Antibody Fv variants against an ECF sigma factor

The target was the RNA polymerase sigma-24 subunit, ECF subfamily, from Actinomycetota: MPVPATRDDSSIAPVDPARPRRSRLPPFDAVVELHGRALLRFCIARLGPDRGEDAFQETLLAALRRYPQLRDPDAVLGWLFAIAHRKVIDGARSAARGPTPSDRIDEQAGAWLDPEPTGSVWSRVAQLPPKQREAIALRFLADLPHRDVGAAMGTSTEAARRNVHEGLRRLRADGDRA

The starting Fv, with heavy (HC) and light (LC) chains each numbered sequentially, was: VH: QVQLQESGPGLVKPSETLSLTCTVSGFSIKRYFLHWVRQAPGKGLEWLGVIFQGEFIRYNTPFTSRLTISVDTSKNQFSLKLSSVTAADTAVYYCARGTLFEIRHWGQGTLVTVSS VL: EIVLTQSPDFQSVTPKEKVTITCRASQSVDNFLHWYQQKPDQSPKLLIKHASSLQSGIPSRFSGSGSGTDFTLTINSLEAEDAATYYCQQSYSTPATFGQGTKLEIK

Structure prediction before any mutation:
């Protein structure tokens, strides 16, 4: 049984601001360090290297504006990919119709609501070994088939399948221990 | 066309602050990751830091106490200040635009010499 | 930080020959490895991004390969204008780092 957090009421917060408690949002640059590679891979897989990089930048811009409003730190990964998915869909539509609009159109649509990704599973995904984490995010948040997960990660389809399988197995084992 | 141009004093005295400005055209600095890279004479490239939106800022570790990268969106410019310089800071300084990952558009570079 | 070690440091080459330059990372950088060309008195120029993607406008005699820790830049049929210094750069983690460079000269 756990642990208490210690709710030390010492009134002395940790001196290092880069280490918030588990219930607080990490700094946005830490989120980008942890998940930016998978996000870029998704955008490039869907739109190609040039328009994918544009969608990645638009995703980070939209996310940065909304990040202080995100309440559940465990929802960060799913929330971020929901924004990216939307930017990818918008980029694909713009390529079919002509000049690509800037980020203004999506930001004018009002507050982005975090779709429905649940926090605790995706915070456990964030703790997986890097290739399993990226494969799971690409397979289930970006909805890429295993062949495209492999292509996006620069691996074979079989390696992508194995990373997804091993990631799911590790997540099930963690859930059984809870 | 995307263009970046560095400007600032070419000579800086030791212990003073090196200050450079990058003036850009063909894009808005608000939308891109903006980098500074330097190259000492006869040496390789050294990444100094990156800024995005004035909020995401990272510096190469040896420079965290001396380096400031900032933006001025009203002038579409971004800047570098490096304090307490020594002769080891003599280099060509490049401003550049890219993503977080690769650097695609580079300025022409400007030589800054640190000498008495 | 991730150290990139290039080989060779210097190579004198004959036109039309195939040239291979390697970059080894101190830990895996997946495919977040990019190649730059710097001609004398010029700024660097992106050649290859994400290990193997040729940048627009770069001649097809340039190619890149590798993943993880070992990467190769290949110039098939060297041209005189390819005399330059070549750098690899990783973007897998901050700080971004460059290899020490490989200088190619024409014999």
């Amino acid at each position: 049984m756990p642990v208490p957090a210690t709710r030390d009421d010492s009134s002395i917060a940790p001196v290092d601001p880069a280490r918030p408690r588990r219930s607080r949002l990490p700094p946005f640059d830490a989120v980008v360090e942890l998940h930016g590679r998978a996000l870029l891979r998704f955008c490039i897989a869907r739109l190609g290297p040039d328009r994918g990089e544009d969608a990645f930048q638009e995703t980070l811009l939209a996310a940065l504006r909304r990040y202080p409003q995100l309440r559940d730190p465990d929802a960060v990964l799913g929330w971020l990919f929901a924004i990216a998915h939307r930017k990818v869909i918008d980029g694909a539509r713009s390529a079919a119709r002509g000049p690509t609009p800037s980020d203004r159109i999506d930001e004018q649509a009002g507050a982005w609501l975090d779709p429905e990704p649940t926090g605790s599973v995706w915070s456990r995904v964030a703790q997986l070994p890097p290739k399993q984490r990226e494969a799971i995010a690409l397979r289930f948040l970006a909805d890429l088939p295993h062949r495209d997960v492999g292509a996006a990660m620069g691996t074979s389809t079989e390696a992508a399948r194995r990373n997804v399988h091993e990631g799911l197995r590790r997540l099930r084992a963690d859930g059984d221990r809870a | 066309q995307v263009q970046l141009q560095e400007s600032g004093p070419g000579l800086v005295k030791p212990s003073e602050t090196l200050s450079l400005t990058c003036t850009v055209s063909g894009f808005s600095i608000k939308r891109y990751f903006l980098h500074w890279v330097r190259q000492a004479p006869g040496k390789g490239l050294e990444w100094l830091g990156v800024i995005f939106q004035g909020e995401f800022i990272r510096y190469n570790t040896p420079f965290t106490s001396r380096l400031t990268i900032s933006v001025d969106t009203s002038k579409n410019q971004f800047s570098l200040k490096l304090s307490s310089v020594t002769a080891a800071d003599t280099a060509v300084y490049y401003c550049a635009r890219g993503t977080l990952f690769e650097i695609r558009h580079w300025g022409q570079g400007t030589l800054v010499t640190v000498s008495s | 930080e991730i150290v990139l070690t290039q080989s060779p440091d210097f190579q004198s080459v004959t036109p039309k020959e195939k040239v291979t330059i390697t970059c080894r990372a101190s830990q895996s950088v997946d495919n977040f490895l990019h190649w730059y060309q710097q001609k004398p008195d010029q700024s660097p120029k992106l050649l290859i991004k994400h290990a193997s993607s040729l940048q627009s406008g770069i001649p097809s005699r340039f190619s890149g390969s590798g993943s993880g820790t070992d990467f190769t830049l290949t110039i098939n049929s060297l041209e005189a204008e390819d005399a330059a210094t070549y750098y690899c750069q990783q973007s897998y983690s901050t700080p971004a780092t460059f290899g020490q460079g490989t200088k190619l000269e024409i014999k």

All structures and mutational effects described here were predicted by computation, and none was measured experimentally.

1. HC F101W gave a predicted loss against the starting design, the first incumbent. In CDR-H3, HC Phe101 had nestled against target Gly36, Arg37, Leu40 and Phe56. The mutant could not be placed reliably on the target, so its contacts were unknown, but the larger indole may not have fitted this helical patch.

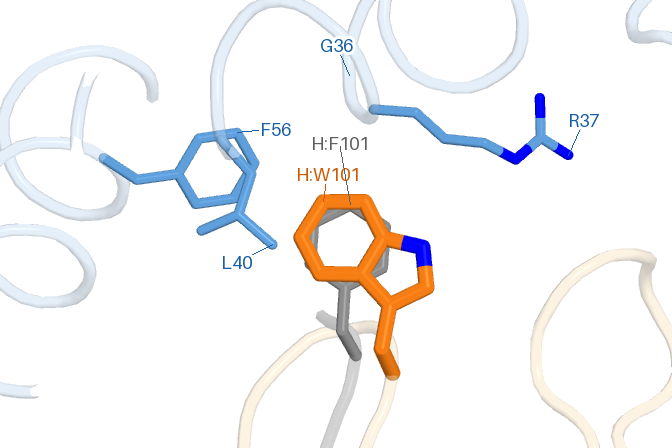
HC F101W beside target Gly36, Arg37, Leu40 and Phe56, with the old side chain gray, the new one orange and target residues blue. Dashes in these pictures mark polar contacts in a single prediction; the discussion ignores those that don't recur across predictions.

2. With HC F101L, predicted affinity decreased sharply. Leucine kept the position hydrophobic, yet no dependable binding geometry emerged. Since a larger aromatic and a smaller aliphatic residue both fell short, the patch around target Leu40 and Phe56 probably suited the particular size and flatness of a phenyl ring.

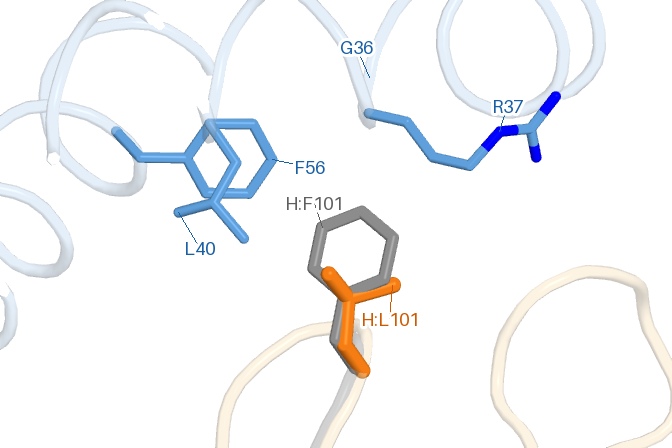
HC F101L, overlaid on the incumbent's pose, with target Gly36, Arg37, Leu40 and Phe56.

3. The HC R58Q design was predicted to bind far more weakly. HC Arg58 in CDR-H2 had formed salt bridges with target Asp29 and Glu33, plus a hydrogen bond to the Asp29 backbone. The mutant's placement was uncertain, but neutral glutamine cannot pair with those charges, which likely accounted for the loss.

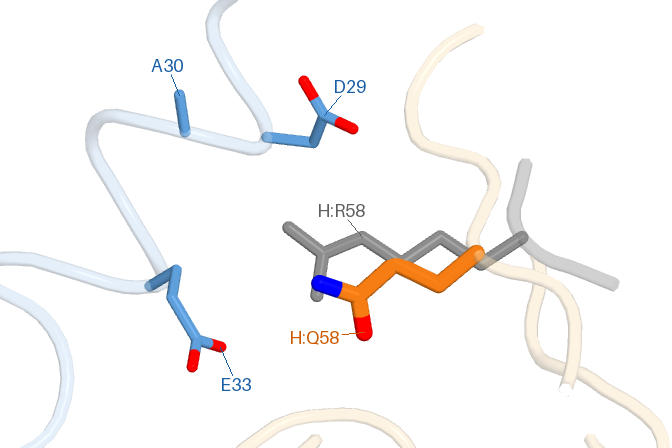
HC R58Q with target Asp29, Ala30 and Glu33.

4. A large predicted loss followed from HC F56T. The ring of HC Phe56, also in CDR-H2, had rested on target Asp29 and Val32. The new complex was too uncertain to interpret, although short, polar threonine plausibly offered too little nonpolar surface to cover that spot.

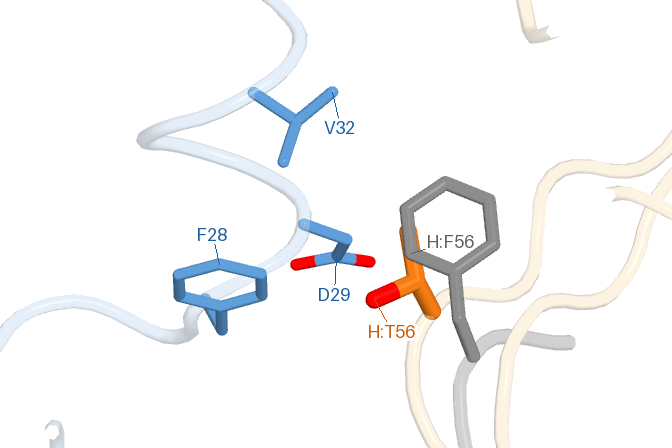
HC F56T with target Phe28, Asp29 and Val32.

5. HC F52Y was predicted to bind much worse than the incumbent. HC Phe52 in CDR-H2 had lain against target Leu60, Leu61 and Leu64, a hydrophobic face of one helix. No trustworthy pose was found for the mutant. Its added hydroxyl may have been costly to bury among side chains that offer no hydrogen-bonding partner.

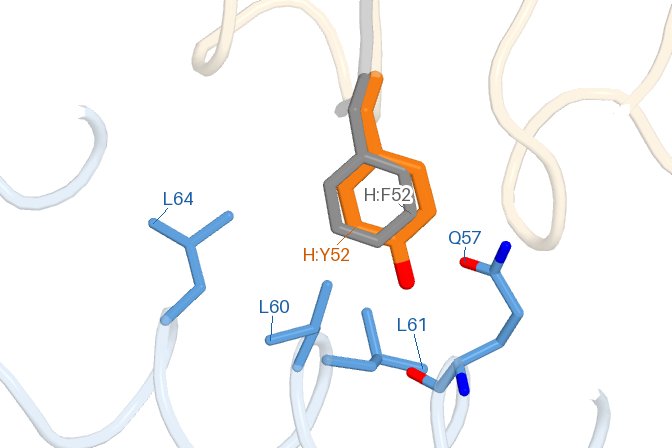
HC F52Y, overlaid on the incumbent's pose, with target Gln57, Leu60, Leu61 and Leu64.

6. LC D30Q left predicted affinity about the same and was not carried forward. The salt bridge from LC Asp30 in CDR-L1 to target Arg41 became a hydrogen bond. The pose also shifted, and HC Arg58 lost its hydrogen bond to the backbone of target Asp29. A neutral polar partner apparently served Arg41 about as well as an acid.

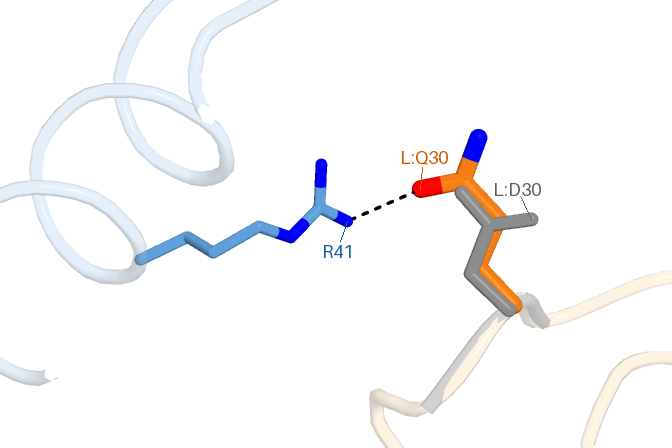
LC D30Q with target Arg41, the incumbent overlaid on the new pose.

7. Predicted affinity decreased steeply with LC F32Y. LC Phe32 in CDR-L1 had leaned on target Arg37 and Arg41, whose long side chains offer surfaces for a ring to lie against. The tyrosine design had no well-defined placement, so crowding or burial of the hydroxyl was only a possible explanation.

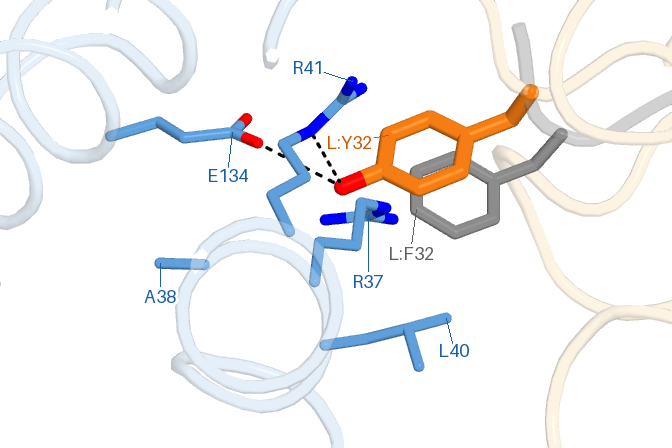
LC F32Y with target Arg37, Ala38, Leu40, Arg41 and Glu134.

8. HC R31Q produced a large predicted loss, leaving the starting design as the incumbent. HC Arg31 in CDR-H1 had made a salt bridge with target Glu58. The mutant complex could not be modelled with confidence, but glutamine presumably lacked the charge and reach to replace that link.

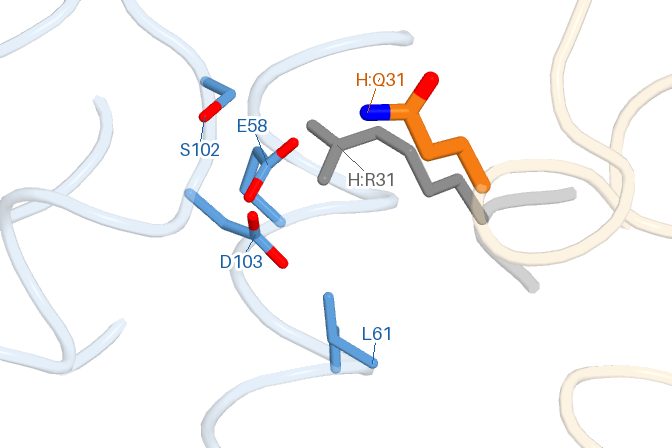
HC R31Q, overlaid on the incumbent's pose, with target Glu58, Leu61, Ser102 and Asp103.

9. The LC Y92D design was predicted to bind more tightly and became the incumbent. LC Tyr92 in CDR-L3 had lain against target Arg37 and hydrogen-bonded to it through its own backbone. Aspartate formed a salt bridge with the same arginine, suggesting that a complementary charge was worth more here than aromatic contact.

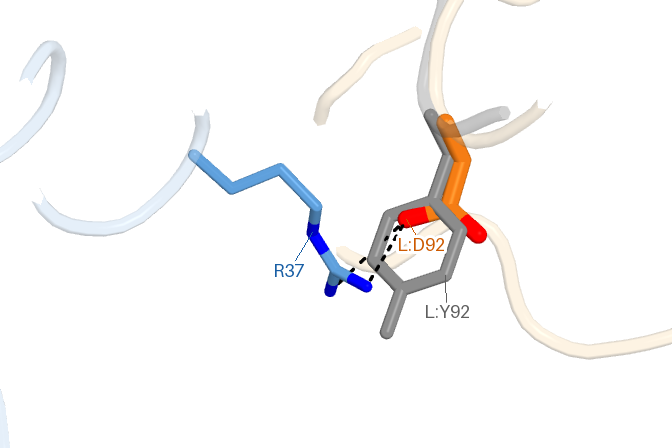
LC Y92D with target Arg37, the earlier binder overlaid on the new pose.

10. Adding LC D30W to that incumbent decreased predicted affinity. Tryptophan rested against target Arg41 in place of the salt bridge, and LC Asn31 lost its hydrogen bond to the same residue. A new contact between LC His50 and target Ile44 evidently did not compensate. Together with the tolerated glutamine, this pointed to a preference for a polar partner for Arg41 at this position.

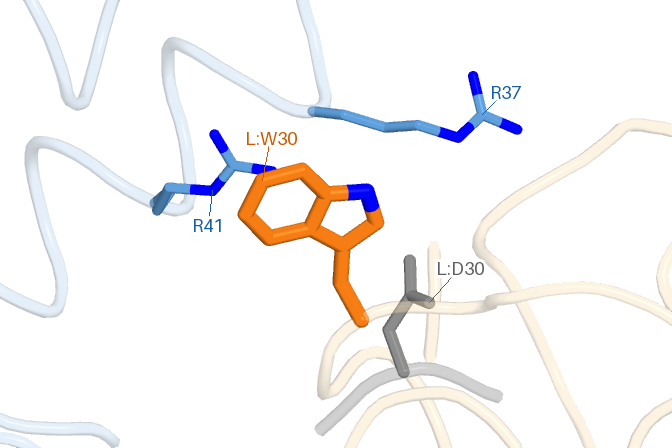
LC D30W with target Arg37 and Arg41.

11. HC E55A brought a predicted gain and joined LC Y92D in the incumbent. Both glutamate and alanine at this CDR-H2 position touched target Leu64, so the contacts alone did not explain the result. Removing a charge from beside a hydrophobic residue may have lowered the cost of shedding water on binding.

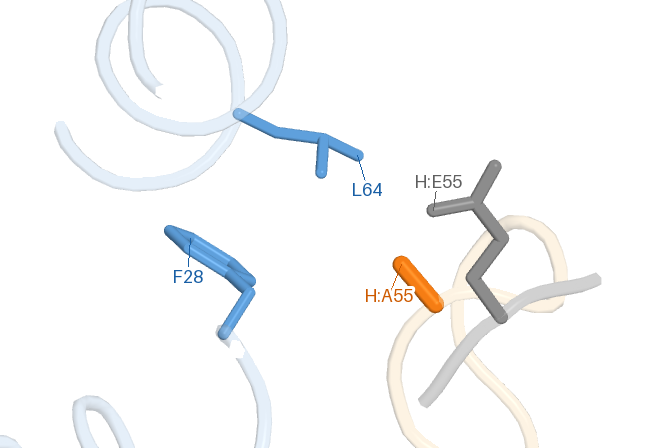
HC E55A with target Phe28 and Leu64, the earlier binder overlaid on the new pose.

12. With HC Q53W, the Fv was predicted to bind worse. HC Gln53 in CDR-H2 had sat against target Leu64, which tryptophan only grazed. HC Ala55 gained contact with target Phe28 and a backbone-to-backbone hydrogen bond with target Asp29, but these were not enough. The indole may have been too bulky to settle against the leucine.

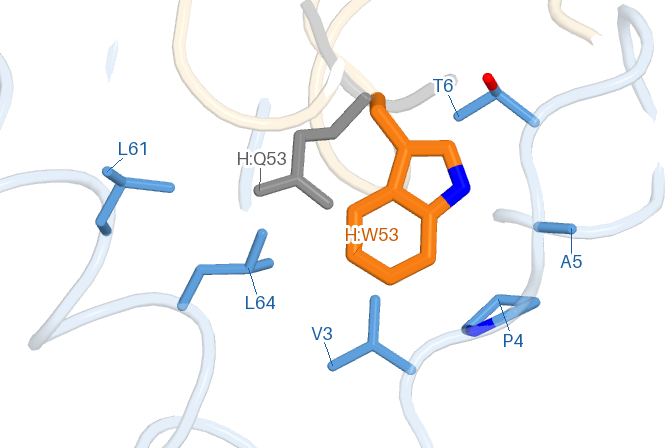
HC Q53W with target Val3, Pro4, Ala5, Thr6, Leu61 and Leu64.

13. HC F56L made no appreciable difference to predicted binding, and the incumbent stayed. Leucine retained the contacts with target Asp29 and Val32, though not the one the incumbent's ring made with Glu33. Elsewhere, LC Lys49 lost a salt bridge to target Glu53, while LC Asp30 no longer lay near the like charge of target Glu134. Set beside the threonine result, this suggested that hydrophobic bulk mattered more here than aromaticity.

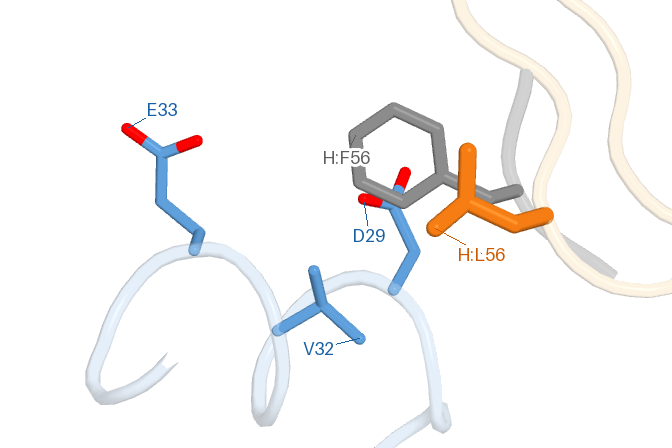
HC F56L with target Asp29, Val32 and Glu33.

14. Predicted affinity increased with HC E102T, which was carried forward alongside LC Y92D and HC E55A. HC Glu102 in CDR-H3 had held its negative charge close to target Glu53, whereas threonine hydrogen-bonded to that carboxylate. The gain probably came from exchanging a repulsion for a favorable polar contact.

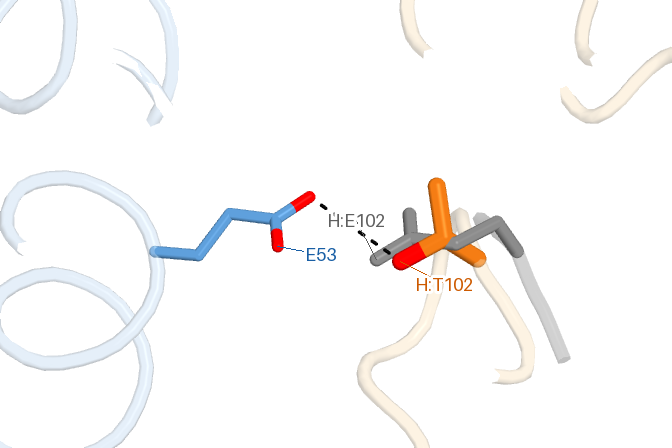
HC E102T with target Glu53.

15. The HC R58H design was predicted to bind more weakly than the new incumbent. Histidine scarcely reached target Asp29 and Glu33, the partners in arginine's salt bridges. HC Phe56 also lost contact with target Glu33, and LC Phe32 with target Leu40, although HC Gln53 picked up target Leu61. Shorter and mostly uncharged, histidine seemed to share glutamine's shortcomings at this site.

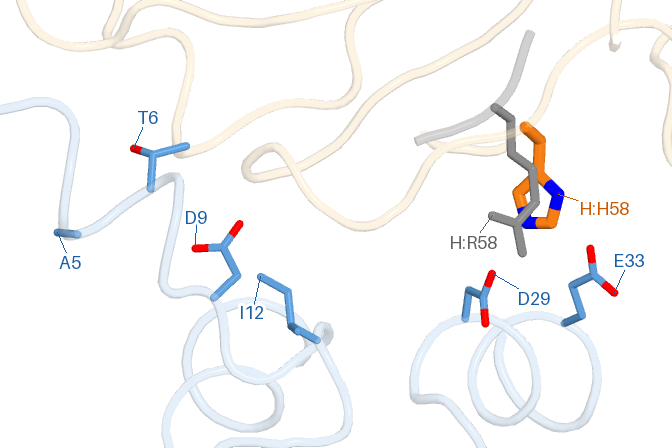
HC R58H with target Ala5, Thr6, Asp9, Ile12, Asp29 and Glu33.

16. HC F52H resulted in a predicted loss and was not kept. Where phenylalanine had covered target Leu60, Leu61 and Leu64, histidine merely brushed Leu64, and the hydrogen bond from HC Thr102 to target Glu53 disappeared. As with tyrosine, a more polar ring appeared poorly matched to the leucine surface.

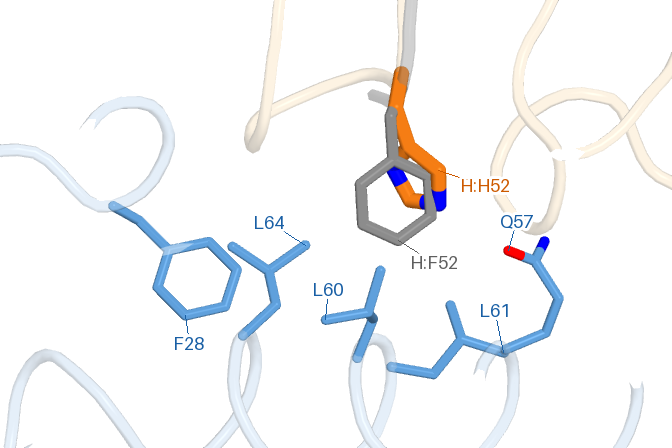
HC F52H with target Phe28, Gln57, Leu60, Leu61 and Leu64.

The best design overall combined HC E55A/E102T with LC Y92D: VH: QVQLQESGPGLVKPSETLSLTCTVSGFSIKRYFLHWVRQAPGKGLEWLGVIFQGAFIRYNTPFTSRLTISVDTSKNQFSLKLSSVTAADTAVYYCARGTLFTIRHWGQGTLVTVSS VL: EIVLTQSPDFQSVTPKEKVTITCRASQSVDNFLHWYQQKPDQSPKLLIKHASSLQSGIPSRFSGSGSGTDFTLTINSLEAEDAATYYCQQSDSTPATFGQGTKLEIK

It was predicted to bind far better than the starting design, and its interface was modelled with moderate confidence.

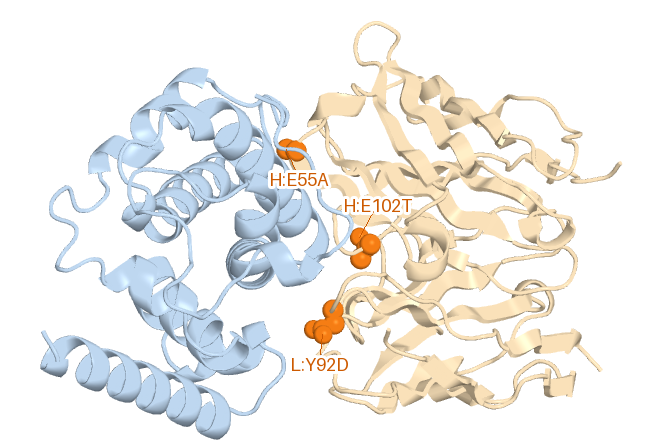
The whole final complex, with the target pale blue, the binder pale orange and the side chains of HC E55A/E102T and LC Y92D as orange spheres.

The predictions favored a binder that met this target's helices with closely fitting nonpolar side chains. Phenylalanine was the best residue tried at HC 52, against target Leu60, Leu61 and Leu64, at HC 101, against the patch around target Leu40 and Phe56, and at LC 32, against target Arg37 and Arg41. HC 56 accepted either phenylalanine or leucine. Beside target Leu64, alanine was preferred to glutamate at HC 55, and glutamine to tryptophan at HC 53.

Around those contacts, the predictions favored matched charges and hydrogen bonds: arginine at HC 58 for target Asp29 and Glu33, arginine at HC 31 for target Glu58, aspartate at LC 92 for target Arg37, aspartate or glutamine at LC 30 for target Arg41, and threonine at HC 102 for target Glu53. They disfavored acids next to target Glu53 or Leu64, shorter neutral replacements for either of those HC arginines, more polar substitutes for the phenylalanines tested, and tryptophan wherever it was tried.